The surface that this nanobody covered on its target, a salicylate carboxymethyltransferase-like protein from Pentapetalae, combined a loop near the start of the chain, neighbouring helices rich in hydrophobic side chains, and a few strand residues. All structures and changes in binding described here were predicted by computation, and none was measured.

Target sequence: MRESLHFLHSSYSLHWLSQVPEQTENNKGNIYIASTSPPNVPKAYHSQFQRDFFTFLKCRTEEMVTGGRMVLTFMGRKSEDPTNKDGSNSKWELLAMALNDMVSKGLIKEEKMDSFNIPHYTPSLSEVKAEILEEGSFSIDRLEFSEISRTTYYNEYNHSEVSEIVANRIRAVAELLLVSHFGDGIIEEVFCKYKEILLEHISQDQMILEITNLIISVTKK

Starting nanobody: QVQLVESGGGLVQAGGSLRLSCAASGRTFSSFYMGWFRQAPGKEREIVGAIEGLDDSTYYADSVRGRVTISRDYAQNTVYLQMNSLKPEDTAVYYCAASTKPGMFSPTRPKDYAYWGQGTQVTVSS

Here is the predicted structure of the unmutated complex.
């Protein structure tokens, strides 16, 4: 389908990386970027995003005609500092806490915990802008945040119900990653613990229910 | 092993509505995308719409935009396609599909989905 598309309109899976970033085995006790992550970890994640997004843009350029337009909506972050907590990275941090509970119980080896990282990344606006400009095929028509608060959606539910909904949502994307790395024997206990941790956190702070999306509109030069 | 089973198809008059369901089963299931595709006789399989697994963002093909809604029940591992204002040209076999690999991919391309249901027939009479 080379150069046959005049308009692409999609919510692509742009917050998933093609692979876990290399050289993140020193991210002890974490499964994503956290405030305790060594400085090489955020850099490795950013570099993997740069490669994947550059490749993505190249593929779209080959599919689109000059003057063709593309609108993308995907999960991002407001802070330029990827270690600042937000609704997205908090969900991963709390899952890491559940996994570390399994380590303390002897159900997961510490080495397996320390070497597990998820292939996820929520870029900032400036990071996305920089990659579009570096790739060079597109002019930027629109690049902004679209905030989605799930607090209103969850008003019909008590905190226990909300913690279960959030846990089930994370499980739907994460279970295969966890089974592939740790085996399936720990899955029920991990998510049982995760629900408990979510309930405690949600009872104290609603930030974990927030989602920040980026909206990007570009035109192929 | 993931198994996807569609239901809710059938015969409906033009202007009517149908709700399709796709139940996902299997001991281990993870999906970064769930999609609905359709294939009319003699045509290639085409996207109807998709829902992203982490943020529930949705995509709808232009031919159905405004007439369909995708939703997902994470507790039941079920995805729904609500179709309203149905037209004879919506007649097709409708397939549920799932992407289980991470990475940046197009929700519109069948090759980016690893698992497929057997399909359910929707027939819209004029």
């Amino acid at each position: 389908m080379r150069e046959s598309l005049h308009f692409l309109h999609s919510s692509y899976s742009l917050h998933w990386l093609s692979q876990v970033p290399e050289q993140t085995e020193n991210n002890k006790g974490n499964i994503y970027i956290a405030s305790t992550s060594p400085p090489n970890v955020p850099k490795a994640y950013h570099s993997q995003f740069q490669r994947d997004f550059f490749t993505f843009l190249k593929c779209r350029t080959e599919e689109m005609v000059t003057g063709g337009r593309m609108v993308l909506t995907f999960m991002g972050r407001k802070s330029e500092d990827p270690t600042n907590k937000d609704g997205s990275n908090s969900k991963w941090e709390l899952l890491a806490m559940a996994l570390n509970d399994m380590v303390s119980k002897g159900l997961i080896k510490e080495e397996k915990m320390d070497s597990f990282n998820i292939p996820h990344y929520t870029p900032s606006l400036s990071e996305v802008k920089a990659e579009i400009l570096e790739e060079g095929s597109f002019s930027i028509d629109r690049l902004e945040f679209s905030e989605i608060s799930r607090t209103t959606y969850y008003n019909e539910y008590n905190h226990s119900e909300v913690s279960e909904i959030v846990a089930n949502r994370i499980r739907a994307v994460a279970e295969l990653l966890l089974v592939s790395h740790f085996g399936d024997g720990i899955i029920e206990e991990v998510f049982c613990k995760y629900k408990e941790i979510l309930l405690e956190h949600i009872s104290q702070d609603q930030m974990i229910l927030e989602i920040t999306n980026l909206i990007i509109s570009v035109t192929k030069k | 092993q993931v198994q996807l089973v569609e239901s809710g198809g059938g015969l409906v008059q033009a202007g009517g509505s149908l709700r399709l369901s796709c139940a996902a089963s299997g001991r281990t299931f993870s999906s970064f995308y769930m999609g609905w595709f359709r294939q009319a006789p003699g045509k290639e399989r085409e996207i109807v719409g998709a829902i992203e697994g982490l943020d529930d963002s949705t995509y709808y093909a232009d031919s159905v935009r405004g007439r369909v809604t995708i939703s997902r029940d994470y507790a039941q591992n079920t995805v729904y396609l609500q179709m309203n204002s149905l037209k004879p040209e919506d007649t097709a076999v409708y397939y549920c599909a799932a992407s289980t690999k991470p990475g940046m991919f197009s929700p519109t391309r069948p090759k980016d989905y690893a698992y497929w249901g057997q399909g359910t027939q929707v027939t819209v009479s004029s």

Residues are numbered sequentially along each chain, not by an antibody scheme. At the outset, the binder's CDR1 lay along the target helix around A172–L177, while CDR2 reached target H15, W16, M75 and R169. CDR3 followed the target's Y12–L17 loop and set its M104 among target L14, F49, F53 and F56.

## Variant 1: positions 33 and 52

With Y33→V in CDR1 and E52→V in CDR2, the predicted interaction lost a great deal of strength against the starting design. Binder Y33 had rested on target Y12 and S13, and E52 had hydrogen-bonded to target H15 and W16. Valine is shorter than either and has no polar group, but the variant could not be placed reliably, and neither swap could be blamed alone.

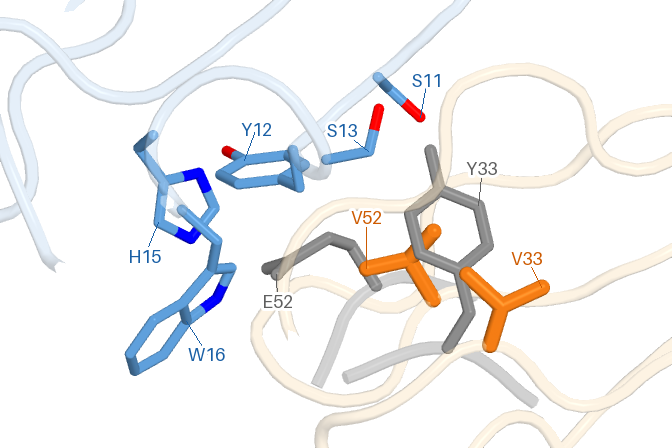
E52→V and Y33→V, with old side chains in gray, new ones in orange, and target S11, Y12, S13, H15 and W16 in blue. Here and below, any dashes link polar atoms that lie close in one sampled model; the description keeps to bonds found in a majority of the models.

## Variant 2: positions 32 and 33

After F32→W and Y33→D in CDR1, modelled binding moved sharply downward from the starting design. Binder F32 had fitted against target W16, V173 and L177. No dependable pose emerged. Tryptophan may have crowded that hydrophobic patch, or aspartate may have been a poor substitute for the neighbouring ring.

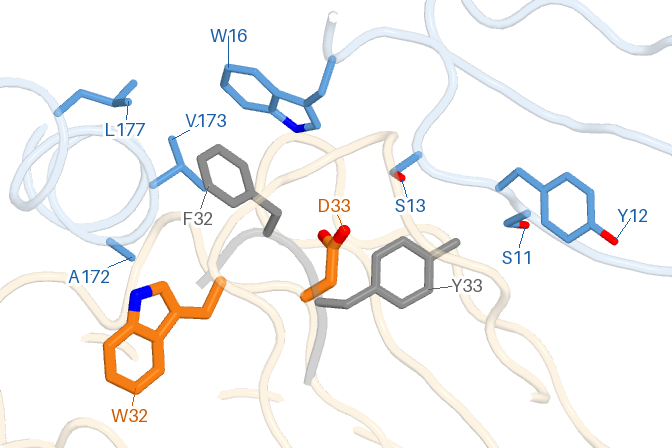
F32→W and Y33→D, laid onto the earlier pose, near target Y12, S13, W16, V173 and L177.

## Variant 3: positions 33 and 59

Y33→Q in CDR1 and Y59→L in CDR2 greatly decreased predicted affinity relative to the starting design. Both tyrosines had leaned on the target loop, with binder Y59 against target S10, and the new contacts could not be established. Every variant so far had removed the ring at 33, which suggested that it mattered, although a second swap always accompanied its loss.

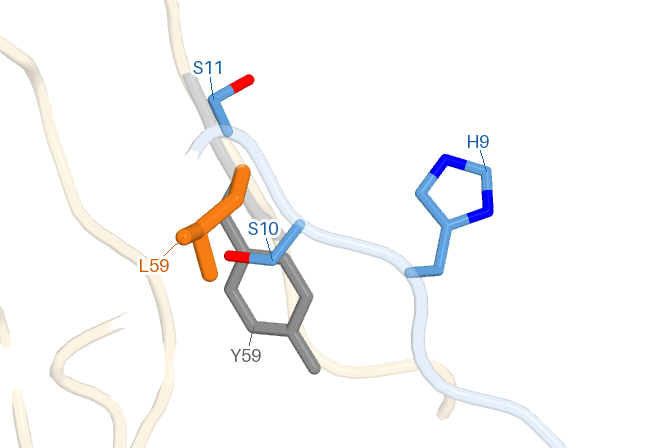
Y59→L, laid onto the earlier pose, beside target H9, S10 and S11.

## Variant 4: positions 32 and 53

The pair F32→S in CDR1 and G53→S in CDR2 underperformed the starting design in the prediction. Binder S32 only grazed target S13 and W16, while S53, like the glycine, hardly reached target R169 and V173. Binder P102 also lost its contact with target P119. Stripping the phenyl ring from a hydrophobic patch was the likelier cause, though it was not tested alone.

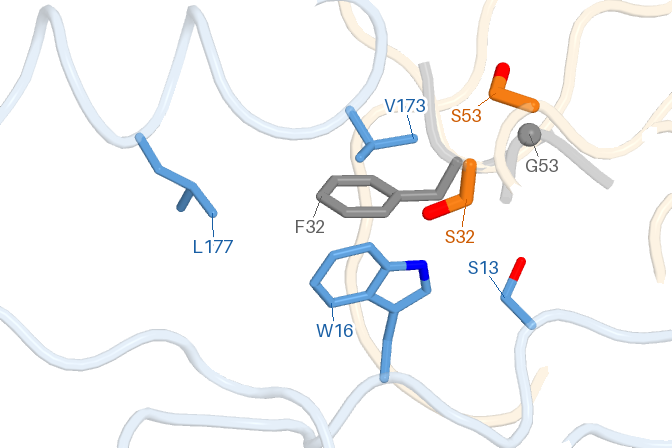
F32→S and G53→S with target S13, W16, V173 and L177.

## Variant 5: positions 27 and 107

Carrying R27→K in CDR1 and P107→E in CDR3, the binder was essentially unchanged in predicted binding. R27 had brushed target E175 and D184, whereas lysine found no steady partner. At 107, packing on target Y12 gave way to a hydrogen bond with target S11. Binder E52 and S57 now met Y12, and the binder's F105 backbone bonded to target S10. Gains and losses apparently balanced, and the starting design remained the best design so far.

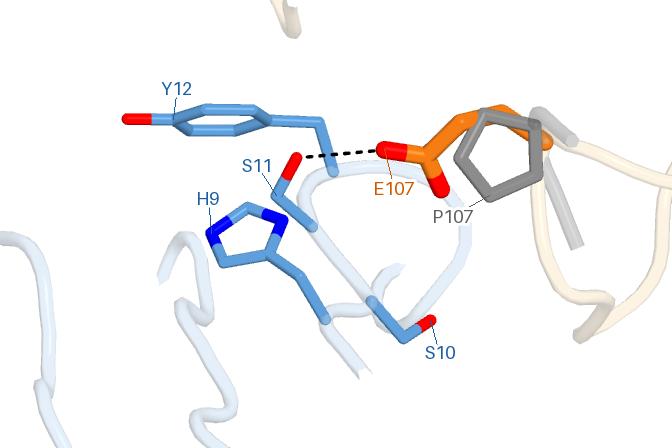
P107→E beside target H9, S10, S11 and Y12.

## Variant 6: positions 53 and 107

With G53→A in CDR2 and P107→V in CDR3, the computed interaction gained strength over the starting design. V107 packed against target S11 and formed a main-chain hydrogen bond with it, and binder F105 paired likewise with target S13. Proline lacks a backbone NH, so replacing it may have helped CDR3 pair with the target loop. The glutamate variant had shown no net gain, however, so the side chain or the partner swap probably mattered too. Binder A53 only skimmed target R169, A172 and V173. Both swaps were carried forward.

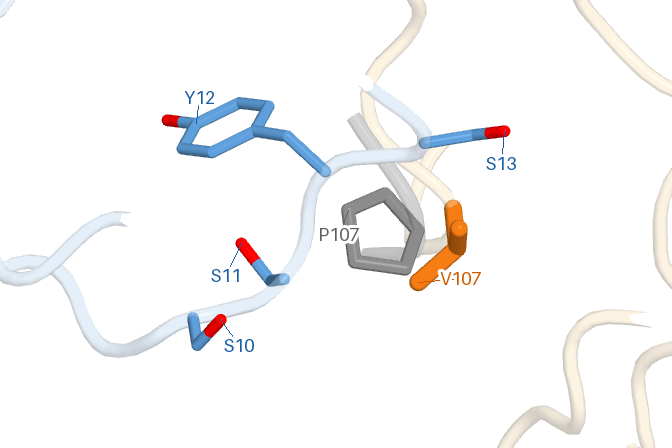
P107→V beside target S10, S11, Y12 and S13.

## Variant 7: positions 33 and 52

After Y33→F and E52→V, modelled binding moved upward from the best design so far. F33 kept the tyrosine's contact with target S13. V52 gave up the glutamate's hydrogen bonds to target S13 and H15 and rested against S13 instead. The backbones of binder A53, L54 and G103 gained hydrogen bonds to target H15, R169 and S13, respectively, while binder T28 left target E175.

Both swaps were kept. Since E52→V had also appeared in variant 1, the contrast pointed to a need for the ring at 33, though not its hydroxyl. The backgrounds differed, so this remained an inference.

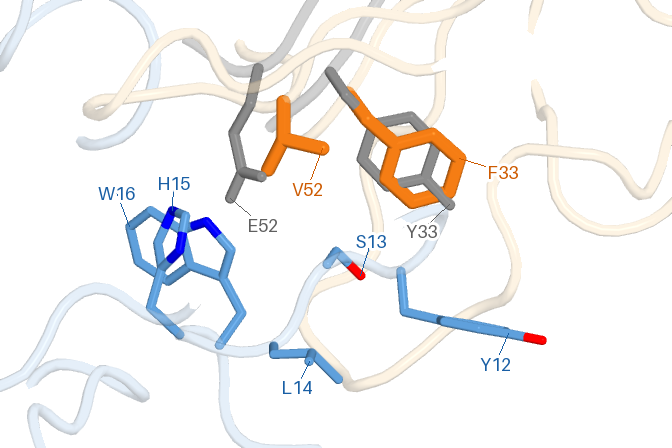
E52→V and Y33→F with target Y12, S13, L14, H15 and W16.

## Variant 8: positions 30 and 55

S30→I in CDR1 and D55→H in CDR2 decreased predicted affinity relative to the best design so far, and were dropped. Binder S30 had hydrogen-bonded to the target backbone at A172 and L176. Isoleucine, having no hydroxyl, merely lay against L176, and binder T28 lost touch with target V179. H55 preserved the contacts with target M75 and R150 and added a hydrogen bond to N213, so suspicion fell mainly on position 30.

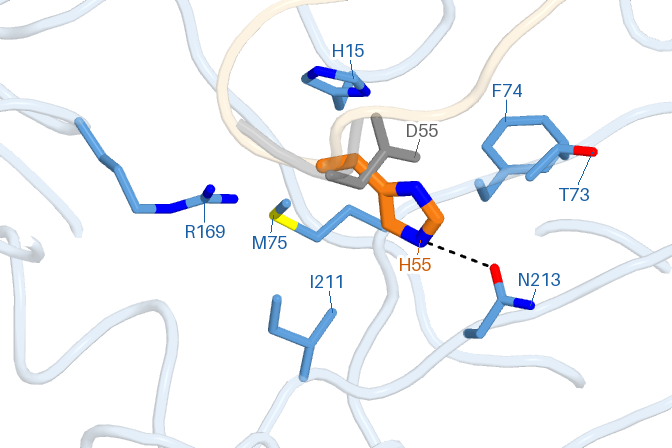
D55→H near target H15, M75, R169 and N213.

## Variant 9: positions 103 and 107

The CDR3 pair G103→F and V107→S fell far short of the best design so far in the prediction, and was discarded. Binder G103 had made backbone hydrogen bonds with target S13 and L17, while V107 had paired with target S11 and touched Y12. No trustworthy pose was found. A phenyl ring may have blocked the close approach that glycine allowed, and serine offered less nonpolar surface than valine.

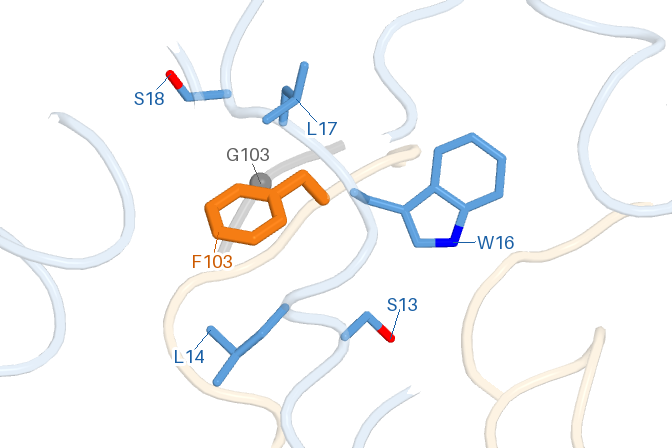
G103→F near target S13, L14, W16, L17 and S18.

## Variant 10: positions 32 and 54

Carrying F32→R in CDR1 and L54→S in CDR2, the binder was severely impaired in predicted binding, and the best design so far stood. Both original side chains had pressed on target W16, with L54 also reaching target M75 and V173. The variant's placement was uncertain, but a charged group and a small polar one were presumably ill suited to this greasy surface.

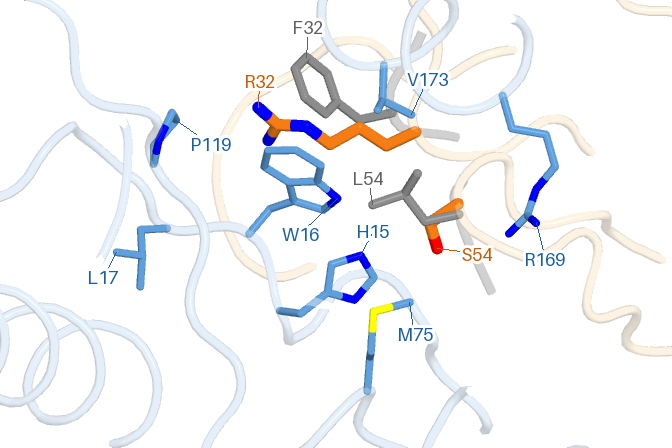
L54→S and F32→R near target W16, M75, R169 and V173.

## Variant 11: positions 52 and 53

With V52→A and A53→T in CDR2, the predicted interaction gained strength over the best design so far. A52 made only glancing contact with target H15, but T53 settled on target A172 and V173, which glycine, serine and alanine had scarcely reached. Binder D55 gained packing and a hydrogen bond with H15, and binder T28 returned to target E175. The binder's G103 and F105 backbones lost hydrogen bonds to target S13, although F105 still paired with its main chain.

Threonine's branch may have filled a gap against the helix while alanine left room near H15. Both swaps were carried forward.

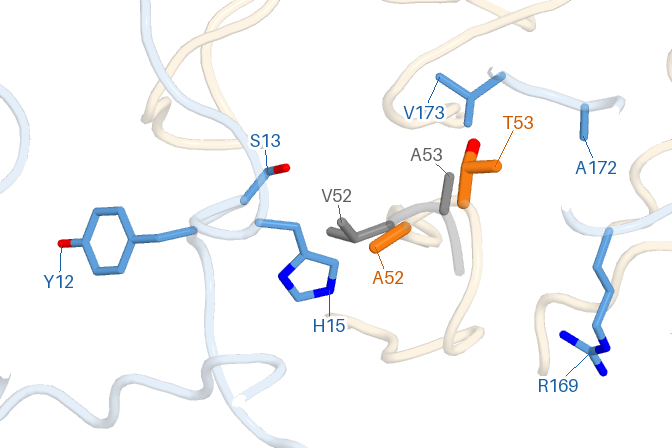
A53→T and V52→A with target S13, H15, R169, A172 and V173.

## Variant 12: positions 27 and 31

After R27→Y and S31→D in CDR1, modelled binding moved steeply downward from the best design so far, and neither swap was kept. Binder R27 had by now formed a salt bridge with target E175, and S31 shared a main-chain hydrogen bond with target A172. No reliable pose was obtained, but removing a positive charge and adding a negative one near E175 plausibly opposed binding.

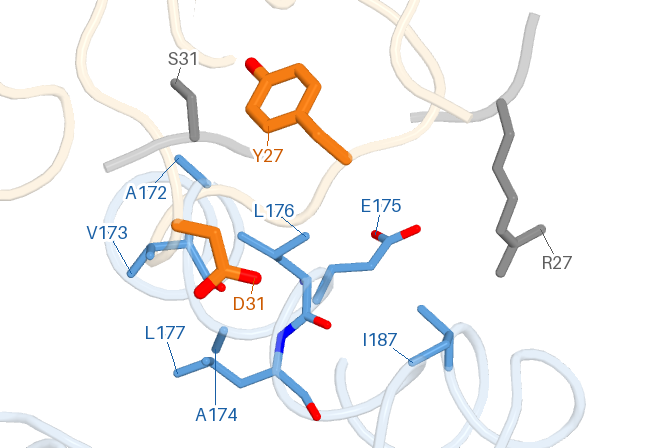
R27→Y and S31→D, laid onto the earlier pose, near target A172, E175, L176 and L177.

## Variant 13: positions 28 and 105

T28→D in CDR1 and F105→M in CDR3 decreased predicted affinity, leaving the best design so far in place. Binder T28 had lain against target E175. Aspartate touched target V179 but brought its negative charge close to target E175 and D184. Because M105 retained the main-chain bond with target S13, repulsion at 28 was the more evident explanation.

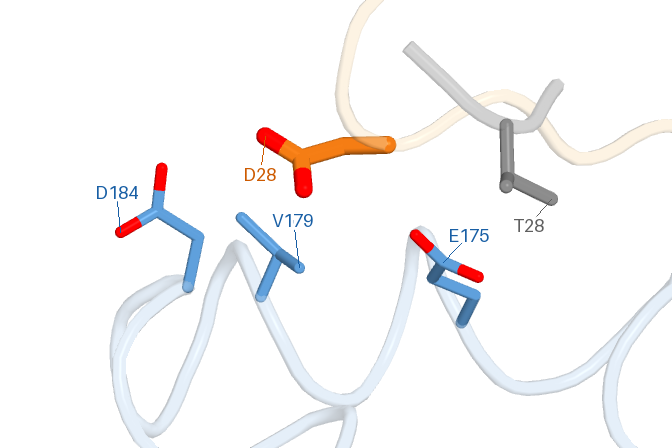
T28→D, with the old binder laid onto the new pose, near target E175, V179 and D184.

## Variant 14: positions 31 and 53

The pair S31→T in CDR1 and T53→R in CDR2 was predicted to underperform the best design so far by a wide margin, and was not kept. Binder S31 had bonded through its backbone to target A172, and T53 had nestled against target A172 and V173. The new arrangement could not be determined with confidence. Both swaps added bulk close to the helix, and arginine may also have been repelled by target R169.

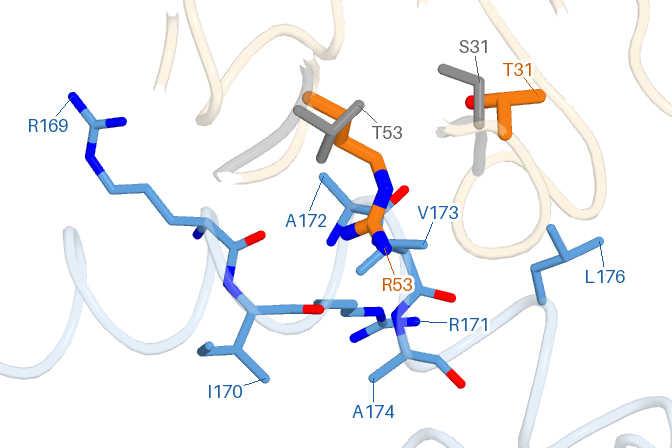
T53→R and S31→T, laid onto the earlier pose, near target R169, A172, V173 and L176.

## The resulting design

The best design overall was variant 11, which far surpassed the start in predicted binding and differed from it by Y33→F, E52→A, G53→T and P107→V.

Final sequence: QVQLVESGGGLVQAGGSLRLSCAASGRTFSSFFMGWFRQAPGKEREIVGAIATLDDSTYYADSVRGRVTISRDYAQNTVYLQMNSLKPEDTAVYYCAASTKPGMFSVTRPKDYAYWGQGTQVTVSS

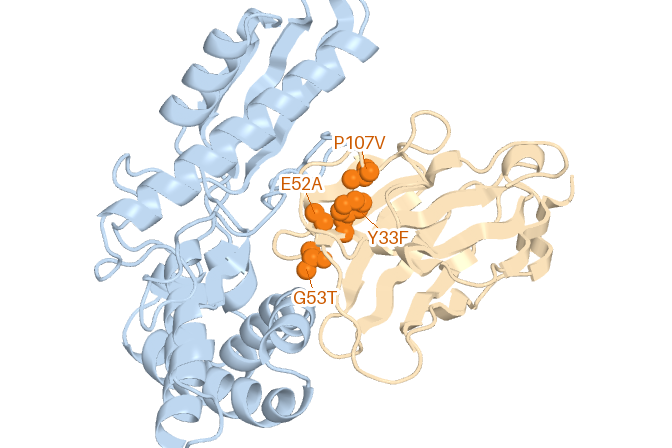
The whole final complex, with the target in pale blue, the binder in pale orange and the side chains that differ from the start as orange spheres.

Since swaps always came in pairs, preferences at single positions were inferred. Along the target loop, the predictions favored an aromatic ring at binder 33, glycine at 103 and valine at 107, with the CDR3 backbone pairing with target S11, S13 and L17. Around target W16 and V173, they favored hydrophobic F32 and L54 on the binder, a small residue at 52 and a compact, branched threonine at 53. Along the helix, they favored serines at binder 30 and 31, with R27 facing target E175. Binder M104 in its aromatic pocket, framework Y74 on the helix, and the salt bridges from binder D56 and R109 to target R169 and E63 also carried the modelled interface, but were never varied.

The predictions disfavored variants that removed the rings at 32 or 33, made 54 polar, added bulk at 30, 31 or 103, put arginine at 53, or placed acidic side chains near target E175 and D184.